Nanobody substitutions against a DUF4314 domain-containing protein

The target is a DUF4314 domain-containing protein from a Deltaproteobacteria bacterium.

Target sequence: MTIDTTKRGLRCRAKKTLRAHEATIEADTQGTVVHEVDNLDRRMILVKWDNDASLYVFPEEIEIVGDE

Starting nanobody binder, numbered sequentially along the chain: QVQLVETGGGLVQAGGSLRLSCAASGNLAYFMAVGWFRQAPGKQRELVAAIDSDDSTRYADSVKGRFTISRDNTKGSVYLQMNSLKPEDTAVYYCAAVSRRPSDENSHYWGRGTQVTVSS

Co-folded model of the target and the binder:
């Protein structure tokens, strides 16, 4: 498992509500990409969300927010 | 605390079918992916099938068309339907789940495994 930090710092937005055992990230919440990894042959992105939590997401669950 | 329990393994003749079940102590809908790995003696563990939180599925080439992964969110269970079994499918099958939470760069949970033996 190799951590990929090439996109660290990019801003993103949740495209749908994301649920974890201890946290829920509502649709349209913004966050910052921390790193990416491959798990179960699937790319996963760790995001530090602005409203508290850091959670893994799939690429299709977020969109990168243009700063321009 | 998450515990994964596999059931449904056993001995079957080639061409037969088995259905493996994986149950979690928590709600499986909270995992971003759940899958099955297998390991035969002297071989590396390989991914067999996975189902993501959006119900997307992935399969190893060697099992496509024969195995089907599915999820029952009401019961919190994941199933692997294995049809047209071949002796080469003989292995210990492990359920694995991936949490959305980071934990020491490892967010995997593993079951203890269930033996599947396909006789010719």
């Amino acid at each position: 498992m190799t951590i990929d930090t090439t996109k660290r710092g990019l801003r993103c937005r949740a495209k749908k509500t994301l649920r974890a055992h201890e946290a829920t990230i509502e649709a349209d919440t913004q966050g910052t990409v921390v790193h990416e990894v491959d798990n179960l042959d699937r790319r996963m992105i760790l995001v530090k969300w602005d409203n508290d939590a850091s959670l893994y997401v799939f690429p299709e669950e977020i969109e990168i927010v243009g700063d321009e | 605390q998450v515990q994964l329990v596999e059931t449904g393994g056993g001995l079957v003749q080639a061409g037969g079918s088995l259905r493996l079940s994986c149950a979690a102590s928590g709600n499986l809908a909270y995992f971003m992916a759940v899958g099955w790995f297998r390991q035969a003696p002297g071989k590396q563990r390989e991914l067999v099938a996975a189902i993501d939180s959006d119900d997307s599925t992935r399969y190893a080439d060697s099992v496509k068309g024969r195995f089907t992964i599915s999820r029952d969110n009401t019961k919190g269970s994941v199933y692997l339907q294995m049809n047209s079994l071949k002796p080469e499918d003989t292995a210990v099958y492990y359920c694995a789940a991936v949490s959305r939470r980071p934990s020491d760069e490892n967010s995997h949970y593993w079951g203890r495994g269930t033996q599947v033996t396909v006789s010719s």

Every structure and effect on binding here is a computed prediction, plausible but unmeasured.

Problem 1. Assuming the binder were built with Ser56 to Glu, would it be predicted to beat the starting sequence at binding the target?

Solution. Probably not; they would be even. In CDR2, Ser56 only grazes target Arg42, and Glu makes no lasting contact, so its charge finds no partner. The parent sequence, meaning the best design so far, is unchanged.

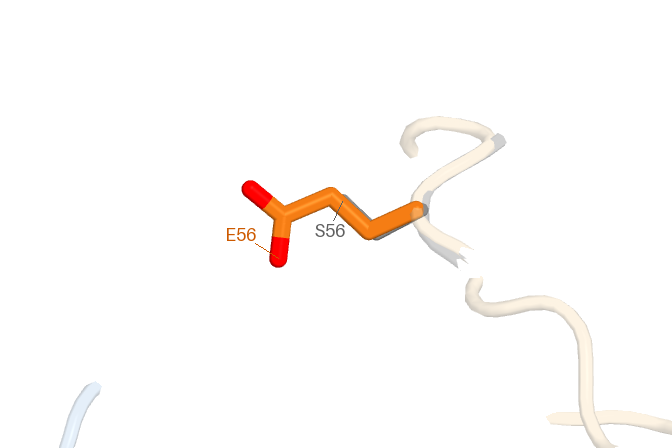
Ser56 to Glu, with the old binder overlaid on the new pose, the old side chain gray, the new one orange, and no target residue (otherwise blue) near enough to draw. These views use one predicted model apiece and draw its polar contacts as dashes; only those that persist from model to model count as bonds in the text.

Problem 2. Would Tyr30 to Asp leave the binder holding the target any differently from the parent sequence?

Solution. No, predicted binding is essentially the same. In CDR1, Tyr30 rests against target Ala20 and His21. The shorter Asp keeps only His21, while binder Arg100 gains a hydrogen bond to the backbone of target Arg19. The substitution is not kept.

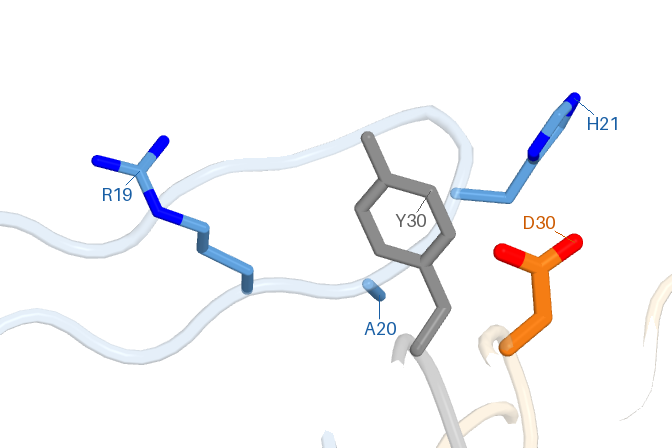
Tyr30 to Asp, with target Arg19, Ala20 and His21.

Problem 3. For Tyr30 to Phe with Pro102 to Ile, indicate the direction of any change in binding.

Solution. No change is predicted. Phe30 retains target Ala20 and His21 and adds Arg19. In CDR3, Ile102 stays against target Leu46 but trades Ser54 for Tyr56. Both substitutions preserve nonpolar packing, which may be why the pair is tolerated. Neither is kept.

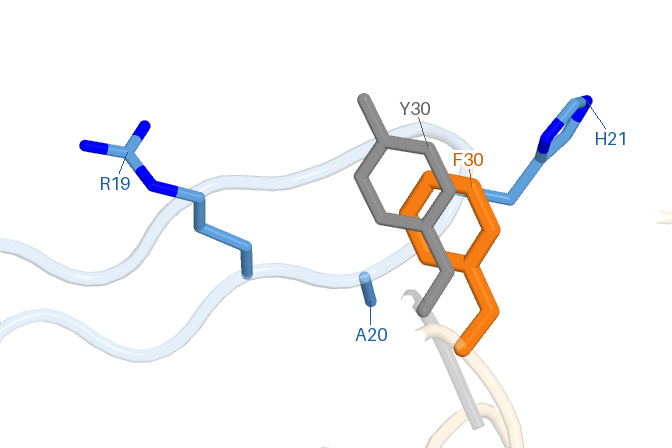
Tyr30 to Phe, with target Arg19, Ala20 and His21.

Problem 4. What verdict would you give Arg100 to Phe with Glu105 to Ser?

Solution. Unfavourable; predicted binding goes down. In CDR3, Arg100 lies against target Ala20 and Leu55, hydrogen-bonds to the backbone of Tyr56 and forms a salt bridge with Glu61, which Phe cannot do. Binder Glu105 has no stable contact. Losing Arg is the likelier cause, but the substitutions come together and the variant cannot be placed reliably on the target. Both are discarded.

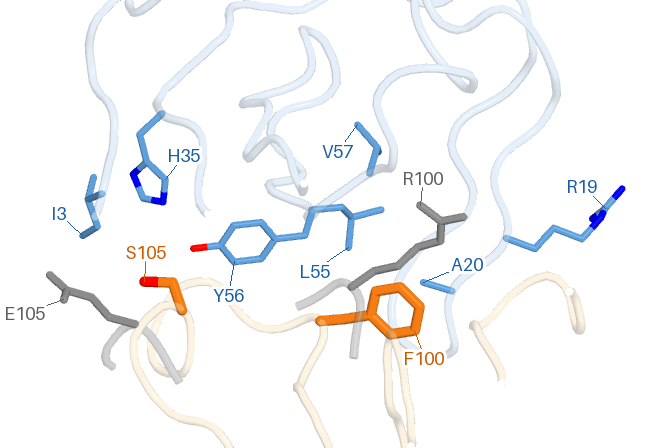
Arg100 to Phe and Glu105 to Ser, with target residues including Ala20, Leu55 and Tyr56.

Problem 5. Does Ala33 to Ile strengthen the binder's hold on the target?

Solution. Yes, it strengthens predicted binding. Ala33 in CDR1 scarcely reaches target Leu40 and Phe58, whereas Ile packs against both and against Arg42, probably filling space that a methyl group leaves open. Binder Asp52 also gains packing with target Arg42, while binder Leu47 leaves target Asp41. Ile33 enters the parent sequence.

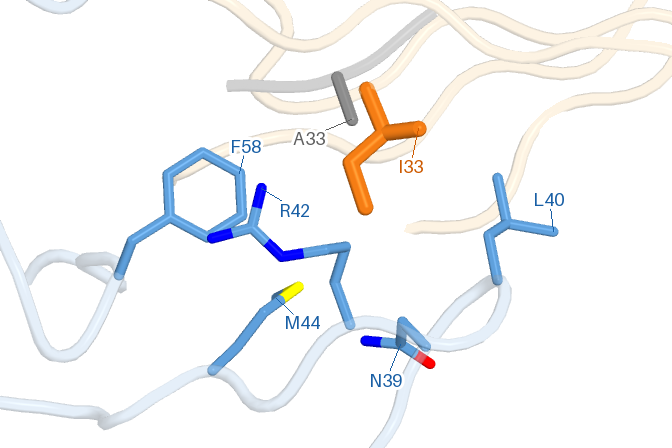
Ala33 to Ile, with target Asn39, Leu40, Arg42, Met44 and Phe58.

Problem 6. If the binder carried Tyr30 to Lys and Pro102 to Val, would its binding get stronger?

Solution. No, it is predicted to weaken instead. Lys30 gives up target Ala20 and His21 and merely brushes Arg19, another positive residue. Val102 keeps target Leu46 and exchanges Ser54 for Tyr56, as Ile does in trial 3. An unwelcome positive charge is one possible cause, but this trial cannot separate the substitutions. Both are dropped.

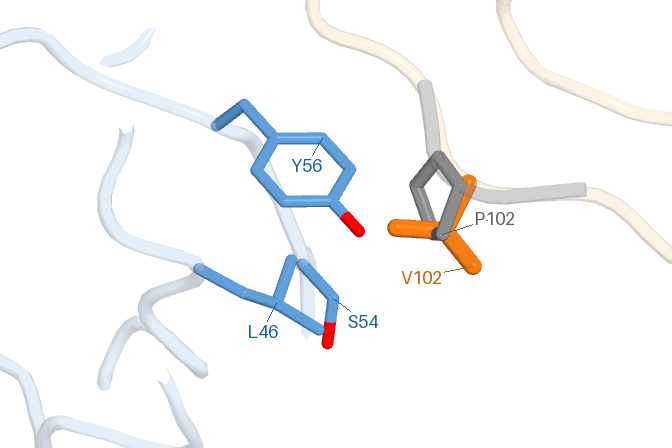
Pro102 to Val, with target Leu46, Ser54 and Tyr56.

Problem 7. Assuming the Ser107 to Lys variant were built, would it bind better than the parent sequence?

Solution. Probably not; they are predicted to be even. Neither residue at this CDR3 position holds a contact with the target, so the added length and charge appear to go unused. Ser107 stays.

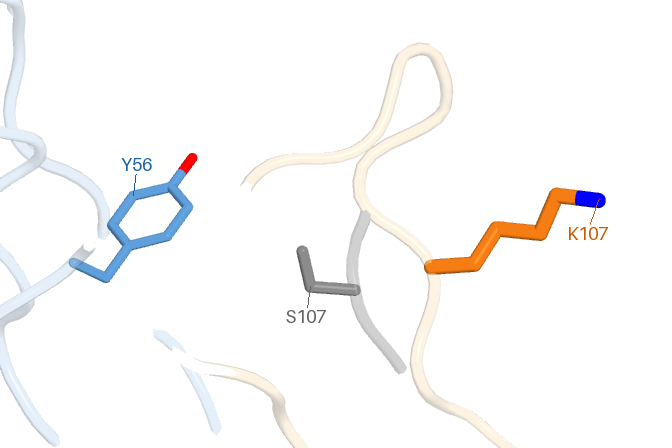
Ser107 to Lys, with target Tyr56.

Problem 8. Would Met32 to Ile make any difference to binding?

Solution. No, essentially none is predicted. Met32 in CDR1 lies across target Met44, Tyr56, Val57 and Phe58. The shorter, branched Ile loses Tyr56 but keeps the rest, apparently covering enough of this hydrophobic patch. Met32 stays.

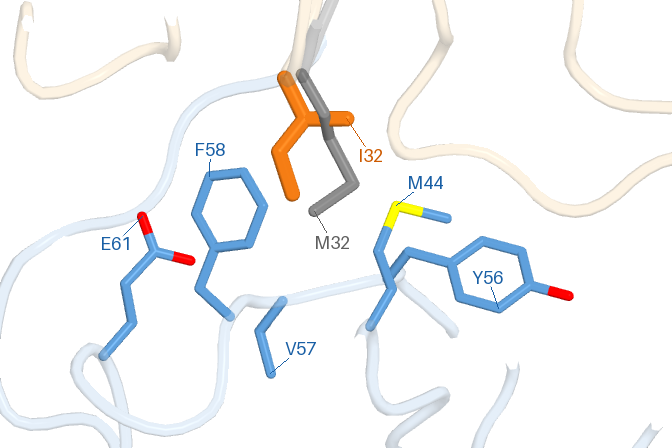
Met32 to Ile, with target Met44, Tyr56, Val57, Phe58 and Glu61.

Problem 9. For Ile33 to Phe with His108 to Pro, which way, if any, does binding move?

Solution. Upward: predicted binding improves. Phe33 meets the same target residues as Ile (Leu40, Arg42 and Phe58) with a broader, aromatic surface. In CDR3, Pro108 replaces a hydrogen bond to target Asn39 with packing against Leu40, which binder framework residue Trp110 now also reaches.

Binder Asp54 gains a salt bridge with target Lys16 and escapes the like charge of target Glu60. Meanwhile, binder Asp52 loses packing with target Arg42, and binder Arg58 loses its hydrogen bond to the target's Leu40 backbone. This trial cannot credit either substitution alone, and both are carried forward.

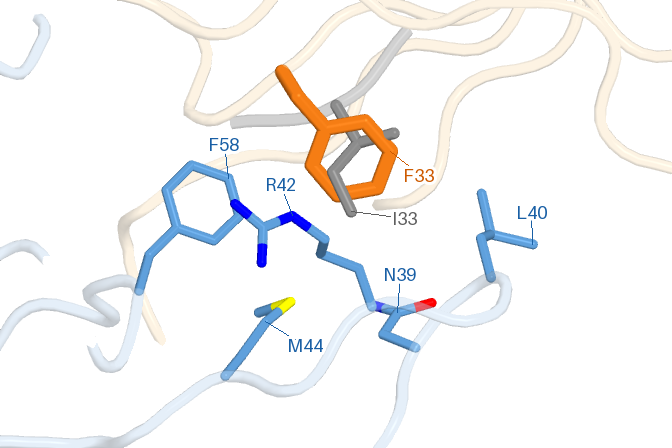
Ile33 to Phe, with target Asn39, Leu40, Arg42, Met44 and Phe58.

Problem 10. What verdict would you give Tyr30 to Asp in this parent sequence?

Solution. Neutral; predicted binding is flat. Asp30 loses target Ala20 but stays against His21 and hydrogen-bonds to its backbone, while binder Phe31 loses its own contact with that histidine. The ring at position 30 seems dispensable, but with nothing gained, Tyr stays.

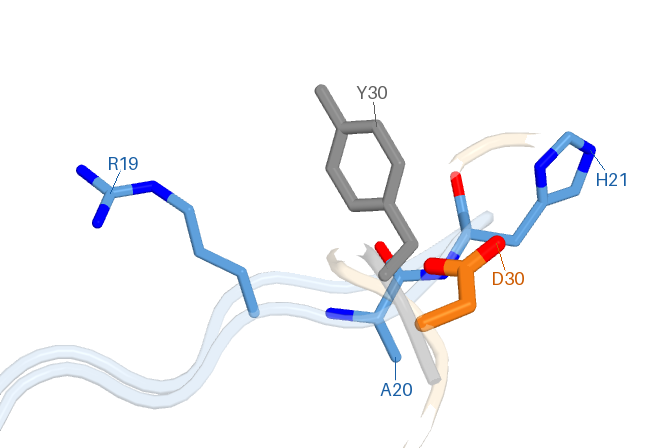
Tyr30 to Asp, with target Arg19, Ala20 and His21.

Problem 11. Does Ser53 to Asp tighten the binder's grip on the target?

Solution. Yes, computed binding strengthens. Ser53 in CDR2 only skims target Glu61, and Asp puts a negative charge beside that acidic residue, which would ordinarily be unfavourable. Binder Phe31 also loses contact with target His21. The contacts do not explain the gain. Asp53 joins the parent sequence.

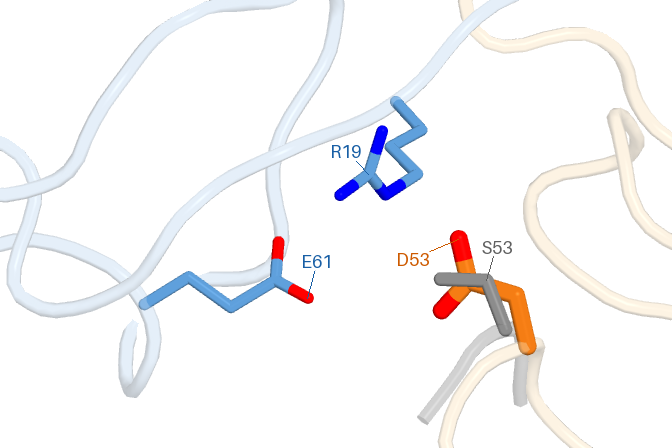
Ser53 to Asp, with target Arg19 and Glu61.

Problem 12. If the binder carried Ser99 to Asn and Arg100 to Phe, would it bind more strongly?

Solution. No, it is predicted to bind far more weakly. Ser99 in CDR3 has only glancing contact with target Met44 and Tyr56, whereas binder Arg100 hydrogen-bonds to the target's Tyr56 backbone and pairs with its Glu61. The variant has no trustworthy bound structure, so its contacts are unknown. Arg100 to Phe is shared with trial 4, which makes it the main suspect, though neither trial isolates it. Both substitutions are discarded.

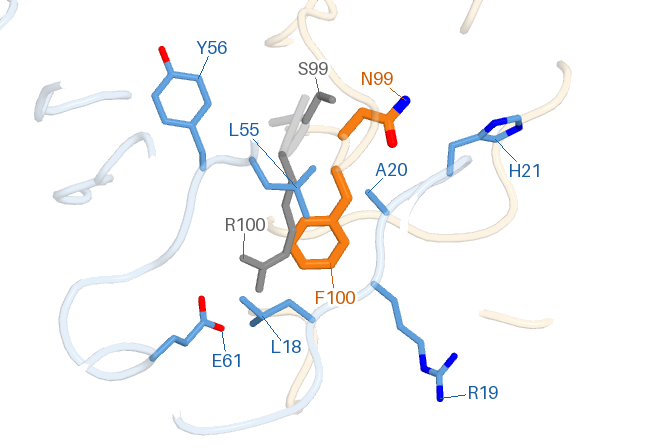
Ser99 to Asn and Arg100 to Phe, overlaid on the earlier design's pose, with target residues including Leu55, Tyr56 and Glu61.

Problem 13. Assuming the Arg58 to His variant were built, would it outdo the parent sequence at binding?

Solution. Most likely, yes, according to the prediction. Arg58 in CDR2 lies against target Arg42, bringing positive charges together. His, usually uncharged, keeps the packing and adds a hydrogen bond to Arg42, plausibly replacing repulsion with attraction. Binder Arg101 also gains contact with target His21. His58 is carried forward.

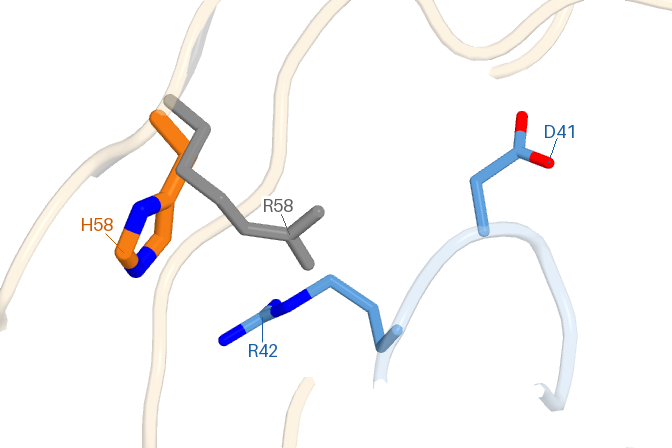
Arg58 to His, with target Asp41 and Arg42.

Problem 14. Would Ala29 to Glu change how well the binder holds the target?

Solution. No, modelled binding is about the same. Neither Ala nor Glu at this CDR1 position engages the target consistently, so the new charge probably has little to act on. Ala29 stays.

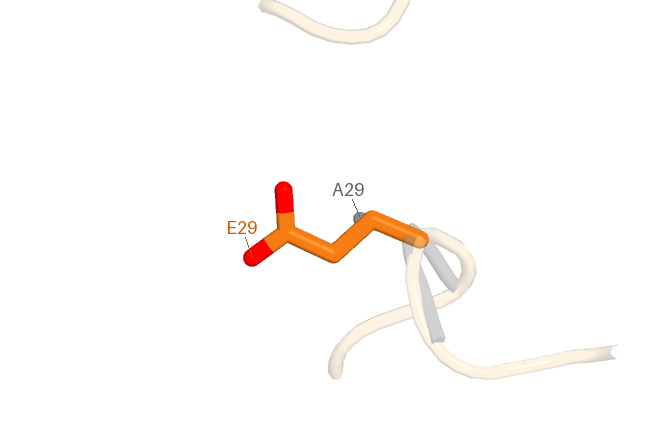
Ala29 to Glu, with no target residue near enough to draw.

Problem 15. For Ser99 to Tyr, indicate the direction of any change in binding.

Solution. Downward: predicted binding deteriorates. Ser99 lightly touches target Met44 and Tyr56, but the much larger Tyr finds no lasting contact. Binder Phe33 picks up packing with target Leu40, evidently without compensating. Added bulk may disturb CDR3 next to binder Arg100, although the contacts do not establish this. Ser99 stays.

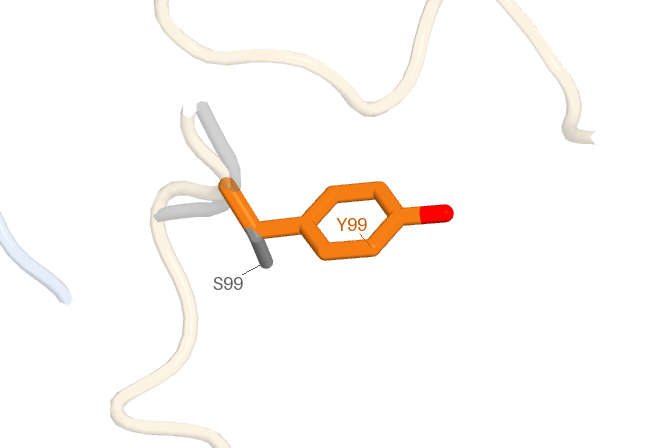
Ser99 to Tyr, with no target residue near enough to draw.

Problem 16. What verdict would you give Asp54 to Tyr?

Solution. Unfavourable; predicted binding falls. Asp54 in CDR2 forms a salt bridge with target Lys16. Tyr instead leans on that lysine and hydrogen-bonds to target Arg19 and the Thr17 backbone. Binder Arg100 is no longer near target Lys16, and binder Arg101 loses target His21. The charge pair seems worth more than the contacts replacing it. Asp54 stays.

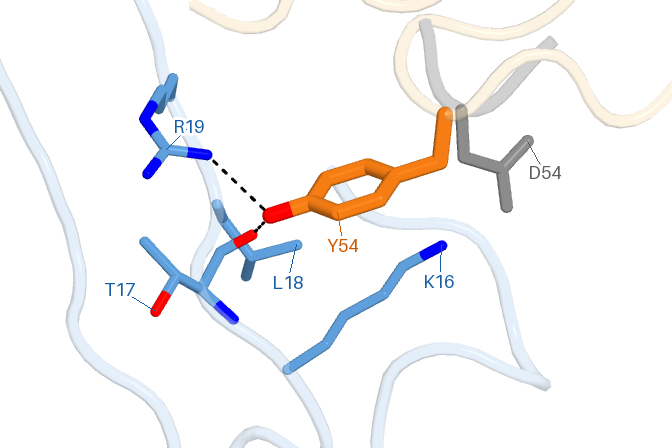
Asp54 to Tyr, with target Lys16, Thr17, Leu18 and Arg19.

Problem 17. Does Ala29 to Glu with Phe33 to Ile strengthen binding?

Solution. No, predicted binding gets weaker. Position 29 still has no stable contact, and Ile33 meets target Arg42 and Phe58 just as Phe does. Binder Ala96 and Val98 gain packing with target Leu40, and binder Pro108 with target Asn39. Since Ala29 to Glu alone is neutral in this parent sequence, the loss probably comes from position 33, where a flat ring may fit the target's arginine and phenylalanine better. Neither substitution is kept.

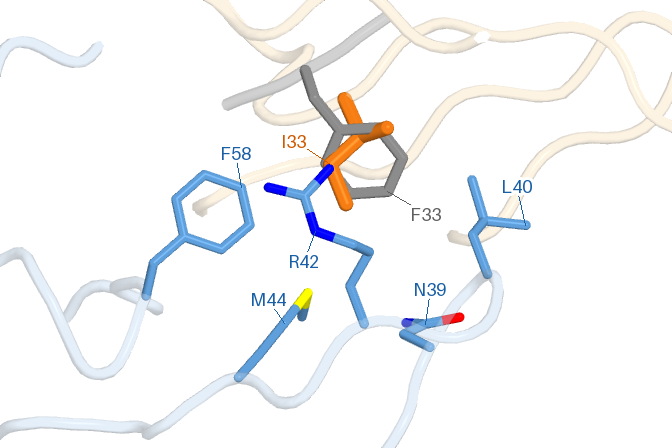
Phe33 to Ile, with target Asn39, Leu40, Arg42, Met44 and Phe58.

Problem 18. If the current parent sequence carried Tyr30 to Asp, would its binding get stronger?

Solution. No, it is expected to stay about the same. This time Asp30 loses both target Ala20 and His21, and binder Arg100 loses packing with target Leu55. The tyrosine's contacts therefore appear to contribute little. Tyr30 stays.

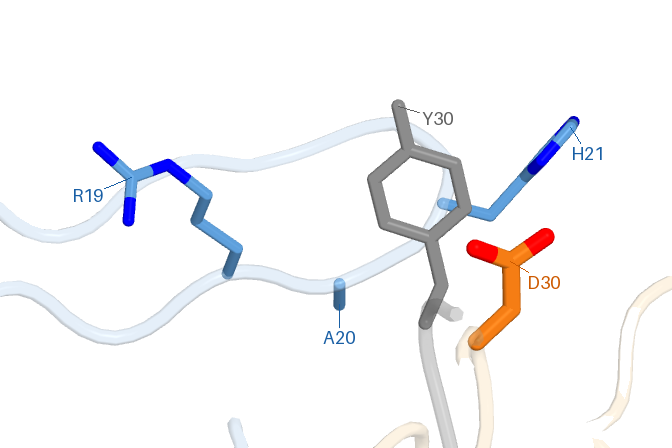
Tyr30 to Asp, with target Arg19, Ala20 and His21.

The best design comes from trial 13 and is predicted to bind far better than the start. It carries Ala33 to Phe, Ser53 to Asp, Arg58 to His and His108 to Pro, and its interface is modelled with confidence.

Final sequence: QVQLVETGGGLVQAGGSLRLSCAASGNLAYFMFVGWFRQAPGKQRELVAAIDDDDSTHYADSVKGRFTISRDNTKGSVYLQMNSLKPEDTAVYYCAAVSRRPSDENSPYWGRGTQVTVSS

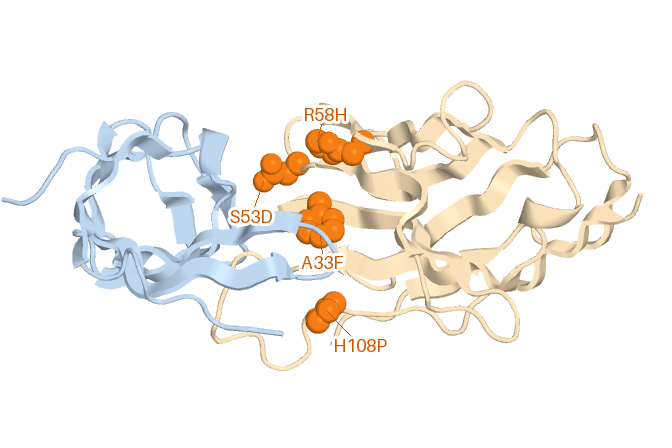
The final complex, with the target pale blue, the binder pale orange and side chains that differ from the start as orange spheres.

Against this target, the predictions favour nonpolar cover for its Leu40, Met44 and Phe58. Binder position 33 does best with an aromatic ring against target Arg42 and Phe58, while position 32 accepts Met or Ile. Binder Phe37, Pro108 and Trp110 cover target Leu40, although the proline's own contribution is untested.

They also favour complementary partners for the target's charges: binder Asp52 and His58 for target Arg42, binder Asp54 for target Lys16, and binder Arg100 for target Glu61 and the nearby Tyr56 backbone. Binder Asp53 is favoured too, for reasons its contacts leave unclear.

The predictions argue against a positive charge at binder position 58, a bulky ring at 99, giving up the salt bridge at 54, pairing Lys30 with Val102 and, most probably, replacing Arg100 with Phe. Binder positions 29, 56 and 107 are indifferent to the substitutions tried, and position 30 does about as well with Asp as with Tyr.